# Reading a PqqD Surface, One Edit at a Time

What does an antibody do with a phenylalanine that sits where a helix gives way to a loop, with acidic residues on either side? That is the most distinctive feature of this site, on a PqqD family protein from Actinomycetes. The binder is an antibody Fv, a heavy and a light variable domain. All the structures and binding outcomes below come from a structure prediction model; none is a laboratory measurement.

Target sequence: MTPDSVLVFPLNVRIRNYRGKILLGGYEHAFELSESATFMCRQIDGTRTVRDIGQVVAAEFDVDPQTATQDATELFTQLVVADVVTVKE

Starting binder, heavy then light: VH: DVQLVESGGGLVQPGGSRKLSCSASGFDFSSYNFHWVRQAPEKGLEWVAYILAGGTVTYYADTVKGRFTISRDDPKNTLFLQMTSLRSEDTAMYYCVRPFTGYDPDSKSFWGQGTTLTVSS VL: DIVMTQATSSVPVTPGESVSISCRSSKSLLDDDGSNRLYWFLQRPGQSPQLLIYRASNRESGVPDRFSGSGSGTAFTLTISRLEAEDVGVYYCMQKQMGLATFGAGTKLELK

In silico complex, binder last:
Amino acid sequence: MTPDSVLVFPLNVRIRNYRGKILLGGYEHAFELSESATFMCRQIDGTRTVRDIGQVVAAEFDVDPQTATQDATELFTQLVVADVVTVKE
Amino acid sequence: DVQLVESGGGLVQPGGSRKLSCSASGFDFSSYNFHWVRQAPEKGLEWVAYILAGGTVTYYADTVKGRFTISRDDPKNTLFLQMTSLRSEDTAMYYCVRPFTGYDPDSKSFWGQGTTLTVSS
Amino acid sequence: DIVMTQATSSVPVTPGESVSISCRSSKSLLDDDGSNRLYWFLQRPGQSPQLLIYRASNRESGVPDRFSGSGSGTAFTLTISRLEAEDVGVYYCMQKQMGLATFGAGTKLELK
Repeated sequence: MTPDSVLVFPLNVRIRNYRGKILLGGYEHAFELSESATFMCRQIDGTRTVRDIGQVVAAEFDVDPQTATQDATELFTQLVVADVVTVKE
Repeated sequence: DVQLVESGGGLVQPGGSRKLSCSASGFDFSSYNFHWVRQAPEKGLEWVAYILAGGTVTYYADTVKGRFTISRDDPKNTLFLQMTSLRSEDTAMYYCVRPFTGYDPDSKSFWGQGTTLTVSS
Repeated sequence: DIVMTQATSSVPVTPGESVSISCRSSKSLLDDDGSNRLYWFLQRPGQSPQLLIYRASNRESGVPDRFSGSGSGTAFTLTISRLEAEDVGVYYCMQKQMGLATFGAGTKLELK
């Protein structure tokens, strides 16, 4: 998985708000997301690259695009390993 | 100390062109995003343009789109606003701004003192 | 696209009193992460603007605790408790989404 990868959520994986916590996953397995991680995950649309997502995050959070892209790459690599996000072929 | 110093204002005729500069010091300029914000005499603030670090991603207010270009020269620690087809409603004090970053709750926003552009016959 | 409205243009004030300034947006500023993308600025006479409050309720570092922000969605309030003479000036609310920003018209506090 690289900054030029495009990502999709598996059909059973969703972002949910549960009692003020933002969770990513299915009913039995969920990961709690921070504010920036939630925003990053909501940008996954099957057409944006990780680099495109980094640019959107940079504009929203007033951070440089290189740092935002690095953060997005780190997060999404962990989510791919956990099978809650997949690289689109 | 963070400093932002705008220059390049002055009197310009309608239809004319002008390039504003903002010289920065006291921080790593290349790592930051910047805005231009203007204030017409005795009026409120109006956001004008935004440029991300790296210099290739820019945003503009609808009122200036197609006429103004924000750019940066990172080796010279300088932000620019190139203005063309100037109108009387562009008369304002122009501020360059290094915004508060949402990644750091201890960050601060910084505004220059501004440079005045007057568009008049 | 988003209109920011500060209905009151000027408020005469006396040091020591508490003052509230209102701001309304034409669309909800509440993001999916529960954050409101609403900012408050102060411009003192003869000075550049300065940020006071980010994301509706958080003070920028160094801003006195007599300044507090509240509200959500489309309606927001800046409250100044025990106002000091140095707090006079024009207060602006601002929204920011995806690199685009819009200010309200401002509310001026001036000594009586």

Residues are numbered sequentially along each chain. The phenylalanine is target Phe61, between Glu60 and Asp62. Around it lie small and nonpolar residues (Val57, Ala58, Ala59, Val63, Pro65) and more charge (Glu35, Arg42, Asp64, Asp71). In the starting model, the heavy chain covers the helix end and loop, while the light chain reaches toward Glu35, Phe39 and Glu60. Each variant below is made from the current lead, the best design so far.

## Heavy L52A + heavy F100H + heavy Y103F

What happens when three heavy-chain side chains change together? Leu52, in CDR-H2, rests against target Ala59 and Pro65. In CDR-H3, Phe100 only grazes Asp62, while Tyr103 lies against Val57, Phe61, Val63, Thr67 and Asp71 and hydrogen-bonds to Asp71.

Result: the variant is much less likely to bind, by the model, and the starting design stays the current lead. No trustworthy placement emerges, so the new contacts cannot be read. One plausible cost is the nonpolar surface lost when leucine shrinks to alanine, but the three edits are not separated.

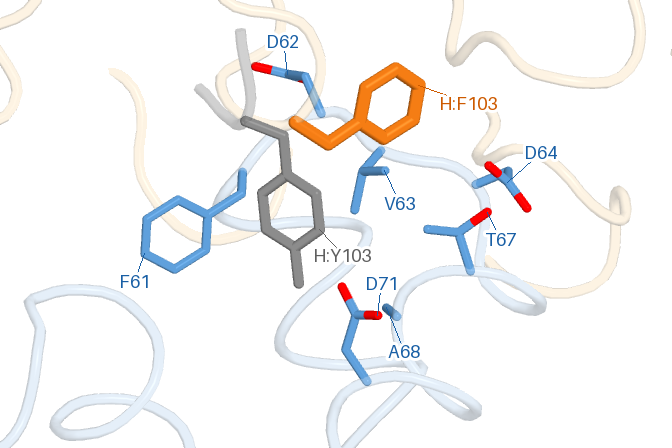
Heavy Y103F, laid onto the earlier design's pose: old side chain gray, new one orange, and target residues including Phe61, Val63 and Asp71 blue. Here and below, any dashes link polar atoms that lie close in one sampled model; the description keeps to bonds found in a majority of the models.

## Heavy S31N + light G34R + light R37N

Can the edges of the interface be rearranged? Heavy Ser31, in CDR-H1, lightly meets target Asp64. In CDR-L1, light Gly34 has no steady target contact, and light Arg37 forms salt bridges with Glu35 and Glu60.

Result: this variant is predicted to bind better and becomes the current lead, carrying all three edits. Asn31 still lightly meets Asp64, Arg34 brushes Asn17, Ile22 and Glu35, and Asn37 hydrogen-bonds to Glu60. Light Asp33 no longer sits close to the like-charged Glu35. Putting a positive charge near Glu35 may help, though the credit cannot be divided among the edits.

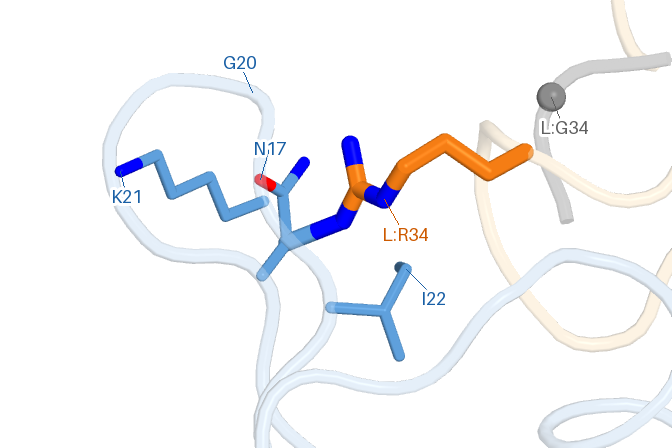
Light G34R, with target Asn17, Gly20, Lys21 and Ile22.

## Heavy N33T + heavy G102D

Would a different polar residue serve in CDR-H1, alongside an acid in CDR-H3? The side chain of heavy Asn33 hydrogen-bonds to the backbone of target Val63. Heavy Gly102 makes a backbone-to-backbone hydrogen bond with Phe61.

Result: by the model, binding becomes far less likely, and the current lead stands. The model does not settle on a pose for either new residue. Aspartate adds negative charge to a loop that meets acidic Asp62, which may be part of the problem; the threonine's share is unknown.

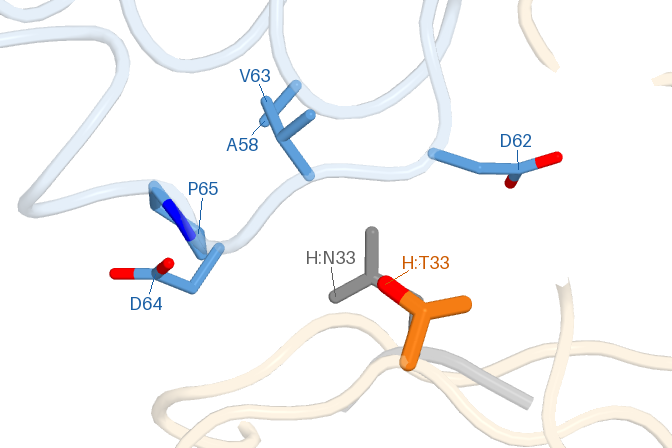
Heavy N33T, with target residues including Asp62, Val63 and Asp64.

## Light R34K + light N37S

How exact must these two CDR-L1 residues be? In the current lead, light Arg34 brushes target Asn17, Ile22 and Glu35, and light Asn37 hydrogen-bonds to Glu60.

Result: the model sees about the same binding, so the current lead keeps Arg34 and Asn37. Lys34 now lightly touches Phe39, and Ser37 has only slight contact with Glu60. The pair keeps a positive charge at 34 and a small polar group at 37, which may be why little changes.

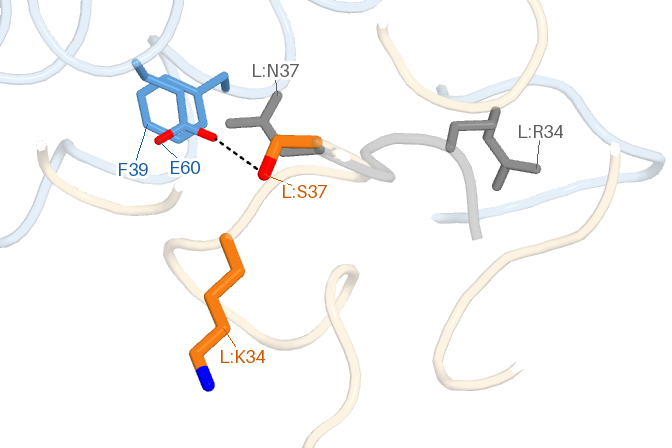
Light R34K + light N37S, with the old binder laid onto the new pose, near target Phe39 and Glu60.

## Heavy Y103D + light R34H

What if the broad tyrosine of CDR-H3 becomes a short acid, while light Arg34 becomes histidine? Tyr103 spreads over target Val57, Phe61, Val63, Thr67 and Asp71. Arg34 has only its light contacts with Asn17, Ile22 and Glu35.

Result: the variant is predicted to bind much more weakly, and the current lead is unchanged. Neither new side chain is placed with confidence. Aspartate lacks the aromatic surface to cover Phe61 and Val63, and its charge matches that of nearby Asp71. That is a likely reason, although the histidine changes at the same time.

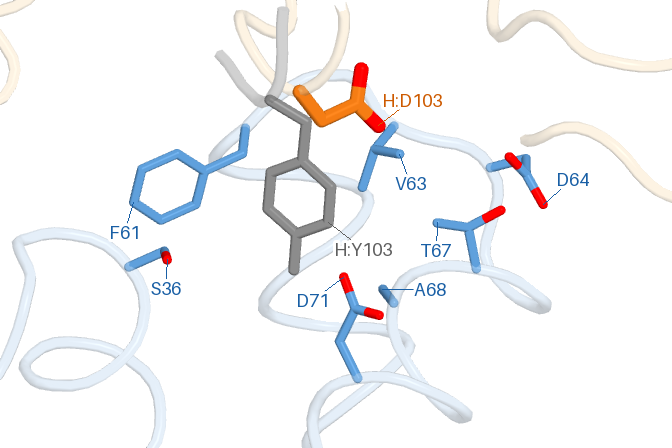
Heavy Y103D, laid onto the earlier design's pose, with target residues including Phe61, Val63 and Asp71.

## Heavy L52F

If leucine suits a nonpolar patch, does a larger aromatic suit it too? Heavy Leu52, in CDR-H2, lies against target Ala59 and Pro65, and here it changes alone.

Result: binding is much less likely, by the model, so Leu52 stays in the current lead. The phenylalanine has no dependable pose. Since the edit stands alone, the drop belongs to it; the likely reason is size, with a bulky ring where a more compact side chain fits.

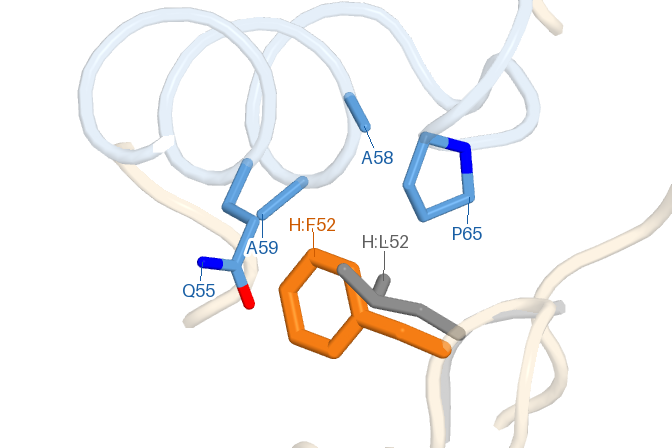
Heavy L52F, laid onto the earlier design's pose, with target Gln55, Ala58, Ala59 and Pro65.

## Heavy Y103Q + light M98R + light G99Y

Can polar and bulky groups replace what both CDR3 loops offer? Heavy Tyr103 makes its broad contact from Val57 to Asp71. In CDR-L3, light Met98 rests against target Val56 and gives a backbone hydrogen bond to Glu60, while light Gly99 just reaches Ala59.

Result: the model predicts far worse binding, and the current lead remains. It offers no reliable position for any of the three replacements. Glutamine has no aromatic ring to lay over Phe61, which may contribute, but the light-chain edits could matter as much.

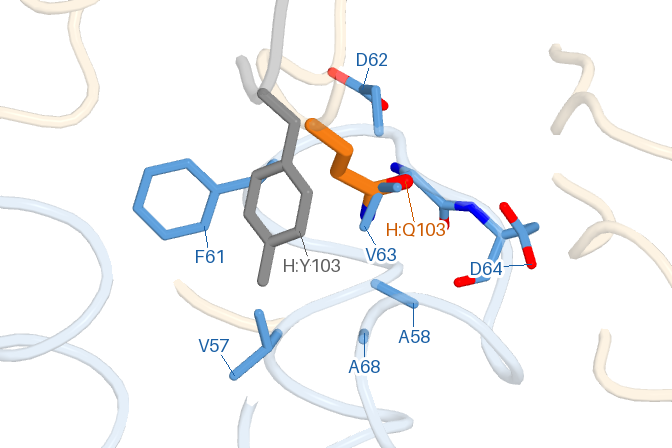
Heavy Y103Q, laid onto the earlier design's pose, with target residues including Val57, Phe61 and Val63.

## Heavy G102P

What does a proline do where a glycine meets the site's central phenylalanine? Heavy Gly102, in CDR-H3, has no side chain to offer and holds Phe61 through a backbone-to-backbone hydrogen bond.

Result: the variant is more likely to bind, by the model, and Pro102 enters the current lead. Proline now lies against Phe61 in place of the backbone bond. Neighboring heavy Thr101 gains contact with Asp62, while light Lys96 loses a hydrogen bond to the backbone of Glu60. The nonpolar surface given to Phe61 probably outweighs the lost bonds.

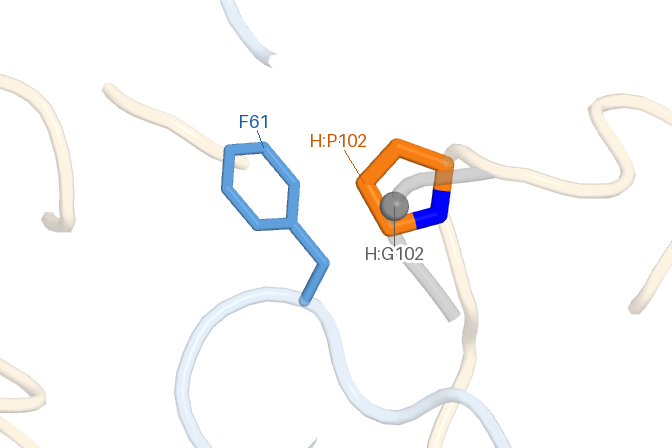
Heavy G102P, with target Phe61.

## Heavy P99G

And what if a proline is taken away three positions earlier? Heavy Pro99, also in CDR-H3, rests against target Asp62. Glycine removes its side chain.

Result: predicted binding falls sharply, and the current lead keeps Pro99. The model is not sure of the new pose. The edit is alone, so the loss is its own. Glycine has no side chain to cover Asp62 and is more flexible than proline; either could explain the drop.

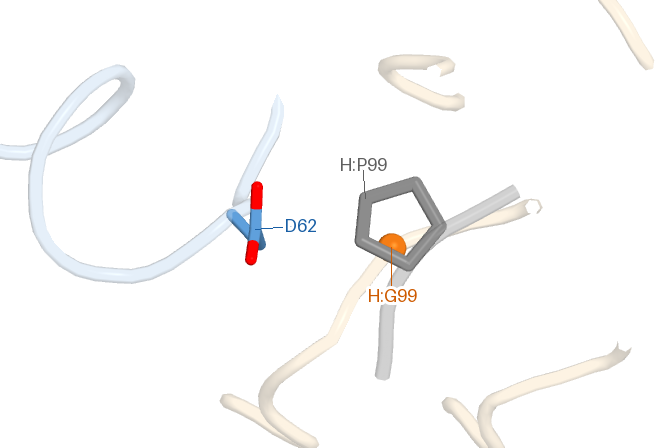
Heavy P99G, with target Asp62.

## Heavy T101I + heavy P102G

Suppose Pro102 returns to glycine while its neighbor turns greasy. In the current lead, the side chain of heavy Thr101 hydrogen-bonds to the backbone of target Phe61 and touches Asp62. Pro102 lies against Phe61.

Result: the variant is predicted to bind worse, so Thr101 and Pro102 both stay. Ile101 shifts to Val63, Gly102 recovers its backbone bond with Phe61, and heavy Tyr103 loses contact with Thr67. Isoleucine cannot make threonine's side-chain hydrogen bond, a probable cost, but the glycine may add its own.

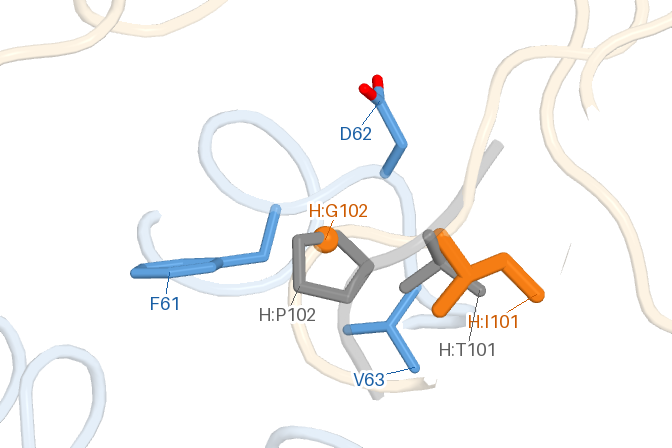
Heavy T101I + heavy P102G, with target Phe61, Asp62 and Val63.

## Heavy V57Q + heavy F100M

Does a polar partner suit a polar target residue? Heavy Val57, in CDR-H2, rests against Gln55. Heavy Phe100, in CDR-H3, has only marginal contact with Asp62.

Result: by the model, this variant binds more tightly, and both edits join the current lead. Gln57 still rests against Gln55, and Met100 still makes slight contact with Asp62. Nearby, heavy Thr56 gains a hydrogen bond to Gln55, and heavy Leu52 reaches Ala58. A polar side chain beside Gln55 is a sensible match, but methionine may share the credit.

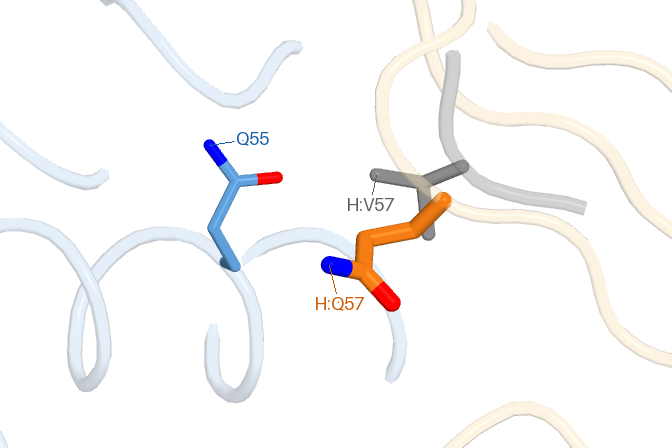
Heavy V57Q, with target Gln55.

## Heavy A53F

Is there room for a ring beside the loop? Heavy Ala53, in CDR-H2, makes a small contact with target Asp64.

Result: the variant is far less likely to bind, by the model, and Ala53 stays in the current lead. No firm pose supports the new ring. Phenylalanine is much larger than alanine and has nothing to offer Asp64's charge, so crowding and poor chemistry are both reasonable suspects.

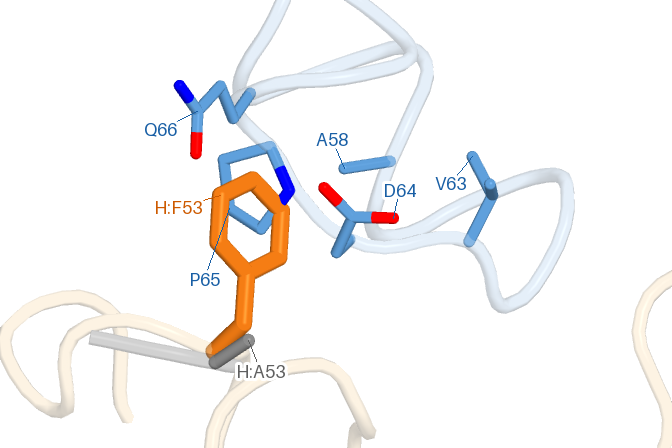
Heavy A53F, laid onto the earlier design's pose, with target residues including Val63, Asp64 and Pro65.

## Heavy T101V + heavy D104N + light D33W

What follows when a hydrogen-bonding threonine turns nonpolar and two acids disappear? Thr101 bonds to the backbone of Phe61 and touches Asp62. Heavy Asp104, in CDR-H3, and light Asp33, in CDR-L1, have no steady target contact.

Result: binding is predicted to be much weaker, and the current lead holds. Val101 touches Asp62 and Val63, Asn104 still finds no steady partner, and Trp33 lies against Arg42. Tyr103 loses Thr67. Losing threonine's hydrogen bond may hurt, but these contacts do not fully explain so large a drop.

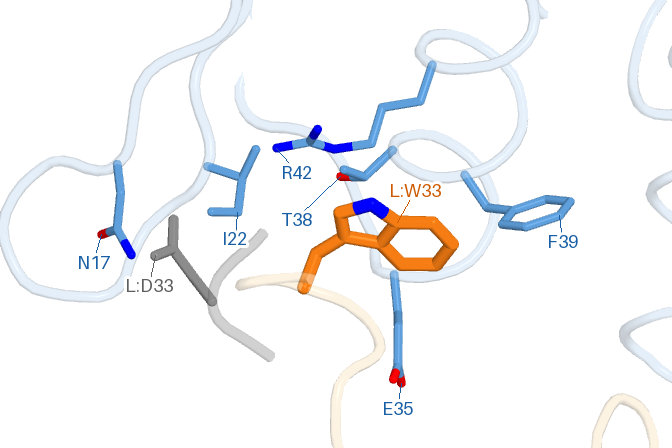
Light D33W, with target residues including Glu35, Phe39 and Arg42.

## Light D32E

Does one extra carbon on an acid matter? Light Asp32, in CDR-L1, has no steady target contact in the current lead, though Arg42 lies in the neighborhood.

Result: predicted binding is essentially level, and Asp32 is kept. Glu32 also lacks a steady contact, while neighboring light Asp33 now rests against Arg42. The charge is unchanged and the position is loosely engaged, which fits the flat outcome.

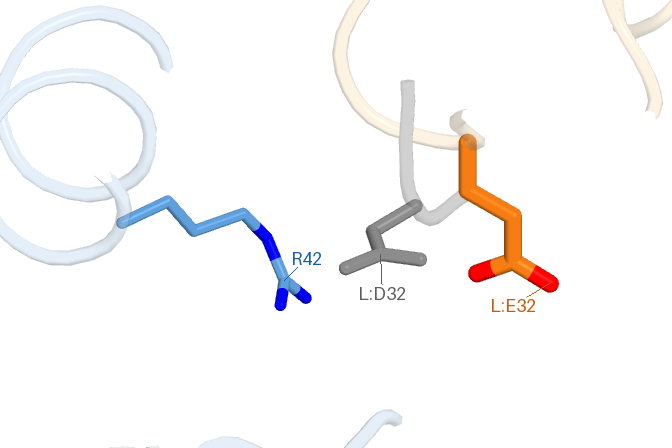
Light D32E, with target Arg42.

## Heavy T101V

What does valine do at this position on its own? Thr101 hydrogen-bonds through its side chain to the backbone of Phe61 and touches Asp62. Valine is similar in size but has no hydroxyl.

Result: the variant is less likely to bind, by the model, so Thr101 remains. Val101 keeps Asp62 and adds Val63, but the hydrogen bond is gone, and Leu52 loses Ala58. The missing hydrogen bond is the likeliest reason. The drop is smaller than when D104N and D33W came along, so one or both of those probably cost something too.

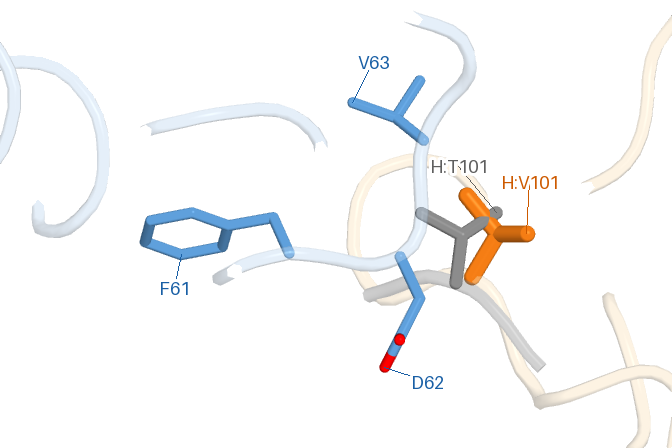
Heavy T101V, with target Phe61, Asp62 and Val63.

## Light S35T

Can a slightly larger hydroxyl residue add a useful contact? Light Ser35, in CDR-L1, has no steady target contact in the current lead.

Result: the model calls it about even, and Ser35 stays. Thr35 does gain a hydrogen bond to Glu35 and rests against it, yet the prediction does not improve. The contacts do not say why.

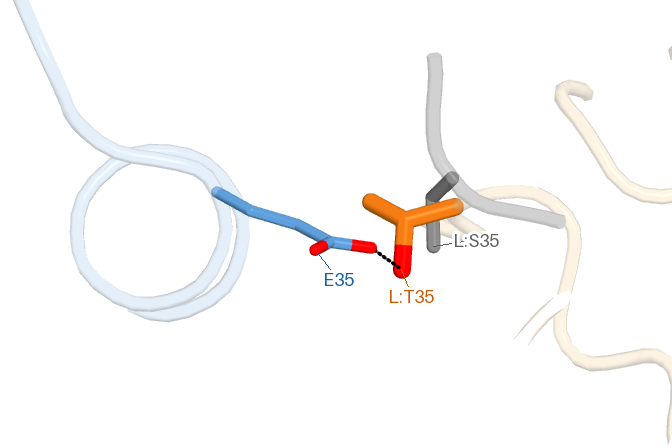
Light S35T, with target Glu35.

## The design that remains

The overall best is the lead set by heavy V57Q + heavy F100M. It also carries heavy S31N and G102P and light G34R and R37N, and is predicted to bind far better than the start.

Final binder, heavy then light: VH: DVQLVESGGGLVQPGGSRKLSCSASGFDFSNYNFHWVRQAPEKGLEWVAYILAGGTQTYYADTVKGRFTISRDDPKNTLFLQMTSLRSEDTAMYYCVRPMTPYDPDSKSFWGQGTTLTVSS VL: DIVMTQATSSVPVTPGESVSISCRSSKSLLDDDRSNNLYWFLQRPGQSPQLLIYRASNRESGVPDRFSGSGSGTAFTLTISRLEAEDVGVYYCMQKQMGLATFGAGTKLELK

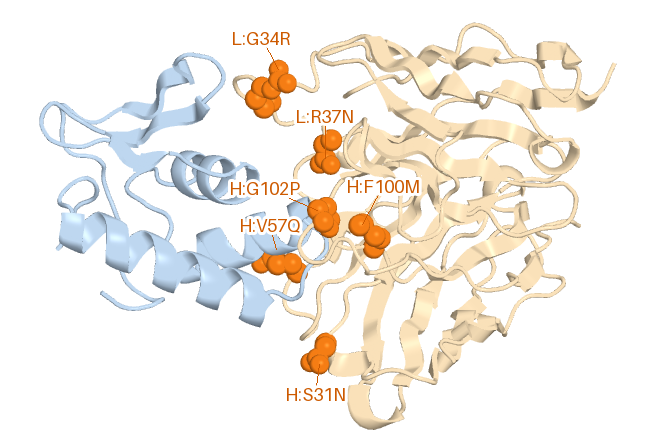
The whole final complex, target pale blue and binder pale orange, with side chains that differ from the start as orange spheres.

## What does this target want from a binder?

The predictions favor a heavy chain that fits closely around Phe61 and the loop after it. Position 102 favors proline, whose nonpolar surface meets Phe61. Position 101 favors threonine, because valine alone loses the side-chain hydrogen bond and scores worse. Position 99 wants proline against Asp62, not glycine.

In CDR-H2, compact side chains are favored: leucine at 52, where phenylalanine fails, and alanine at 53. Glutamine at 57 looks suited to Gln55, though it was only tried with F100M. Tyrosine at 103 appears valuable for its broad aromatic contact, but every replacement came with other edits, so its exact worth is uncertain. The same caution applies to Asn33, whose side chain holds the Val63 backbone.

The light chain seems more tolerant at the CDR-L1 positions 32 and 35, and at 34 and 37 when lysine and serine replace arginine and asparagine. Light Arg55 and Lys96, which form salt bridges with Glu35 and Asp62, fit the site's acidity, but neither was varied. What to avoid, on these predictions, is large rings in the tight CDR-H2 positions and the loss of Thr101's hydrogen bond; extra acid in CDR-H3 is also suspect. Whether the final design truly binds remains to be tested.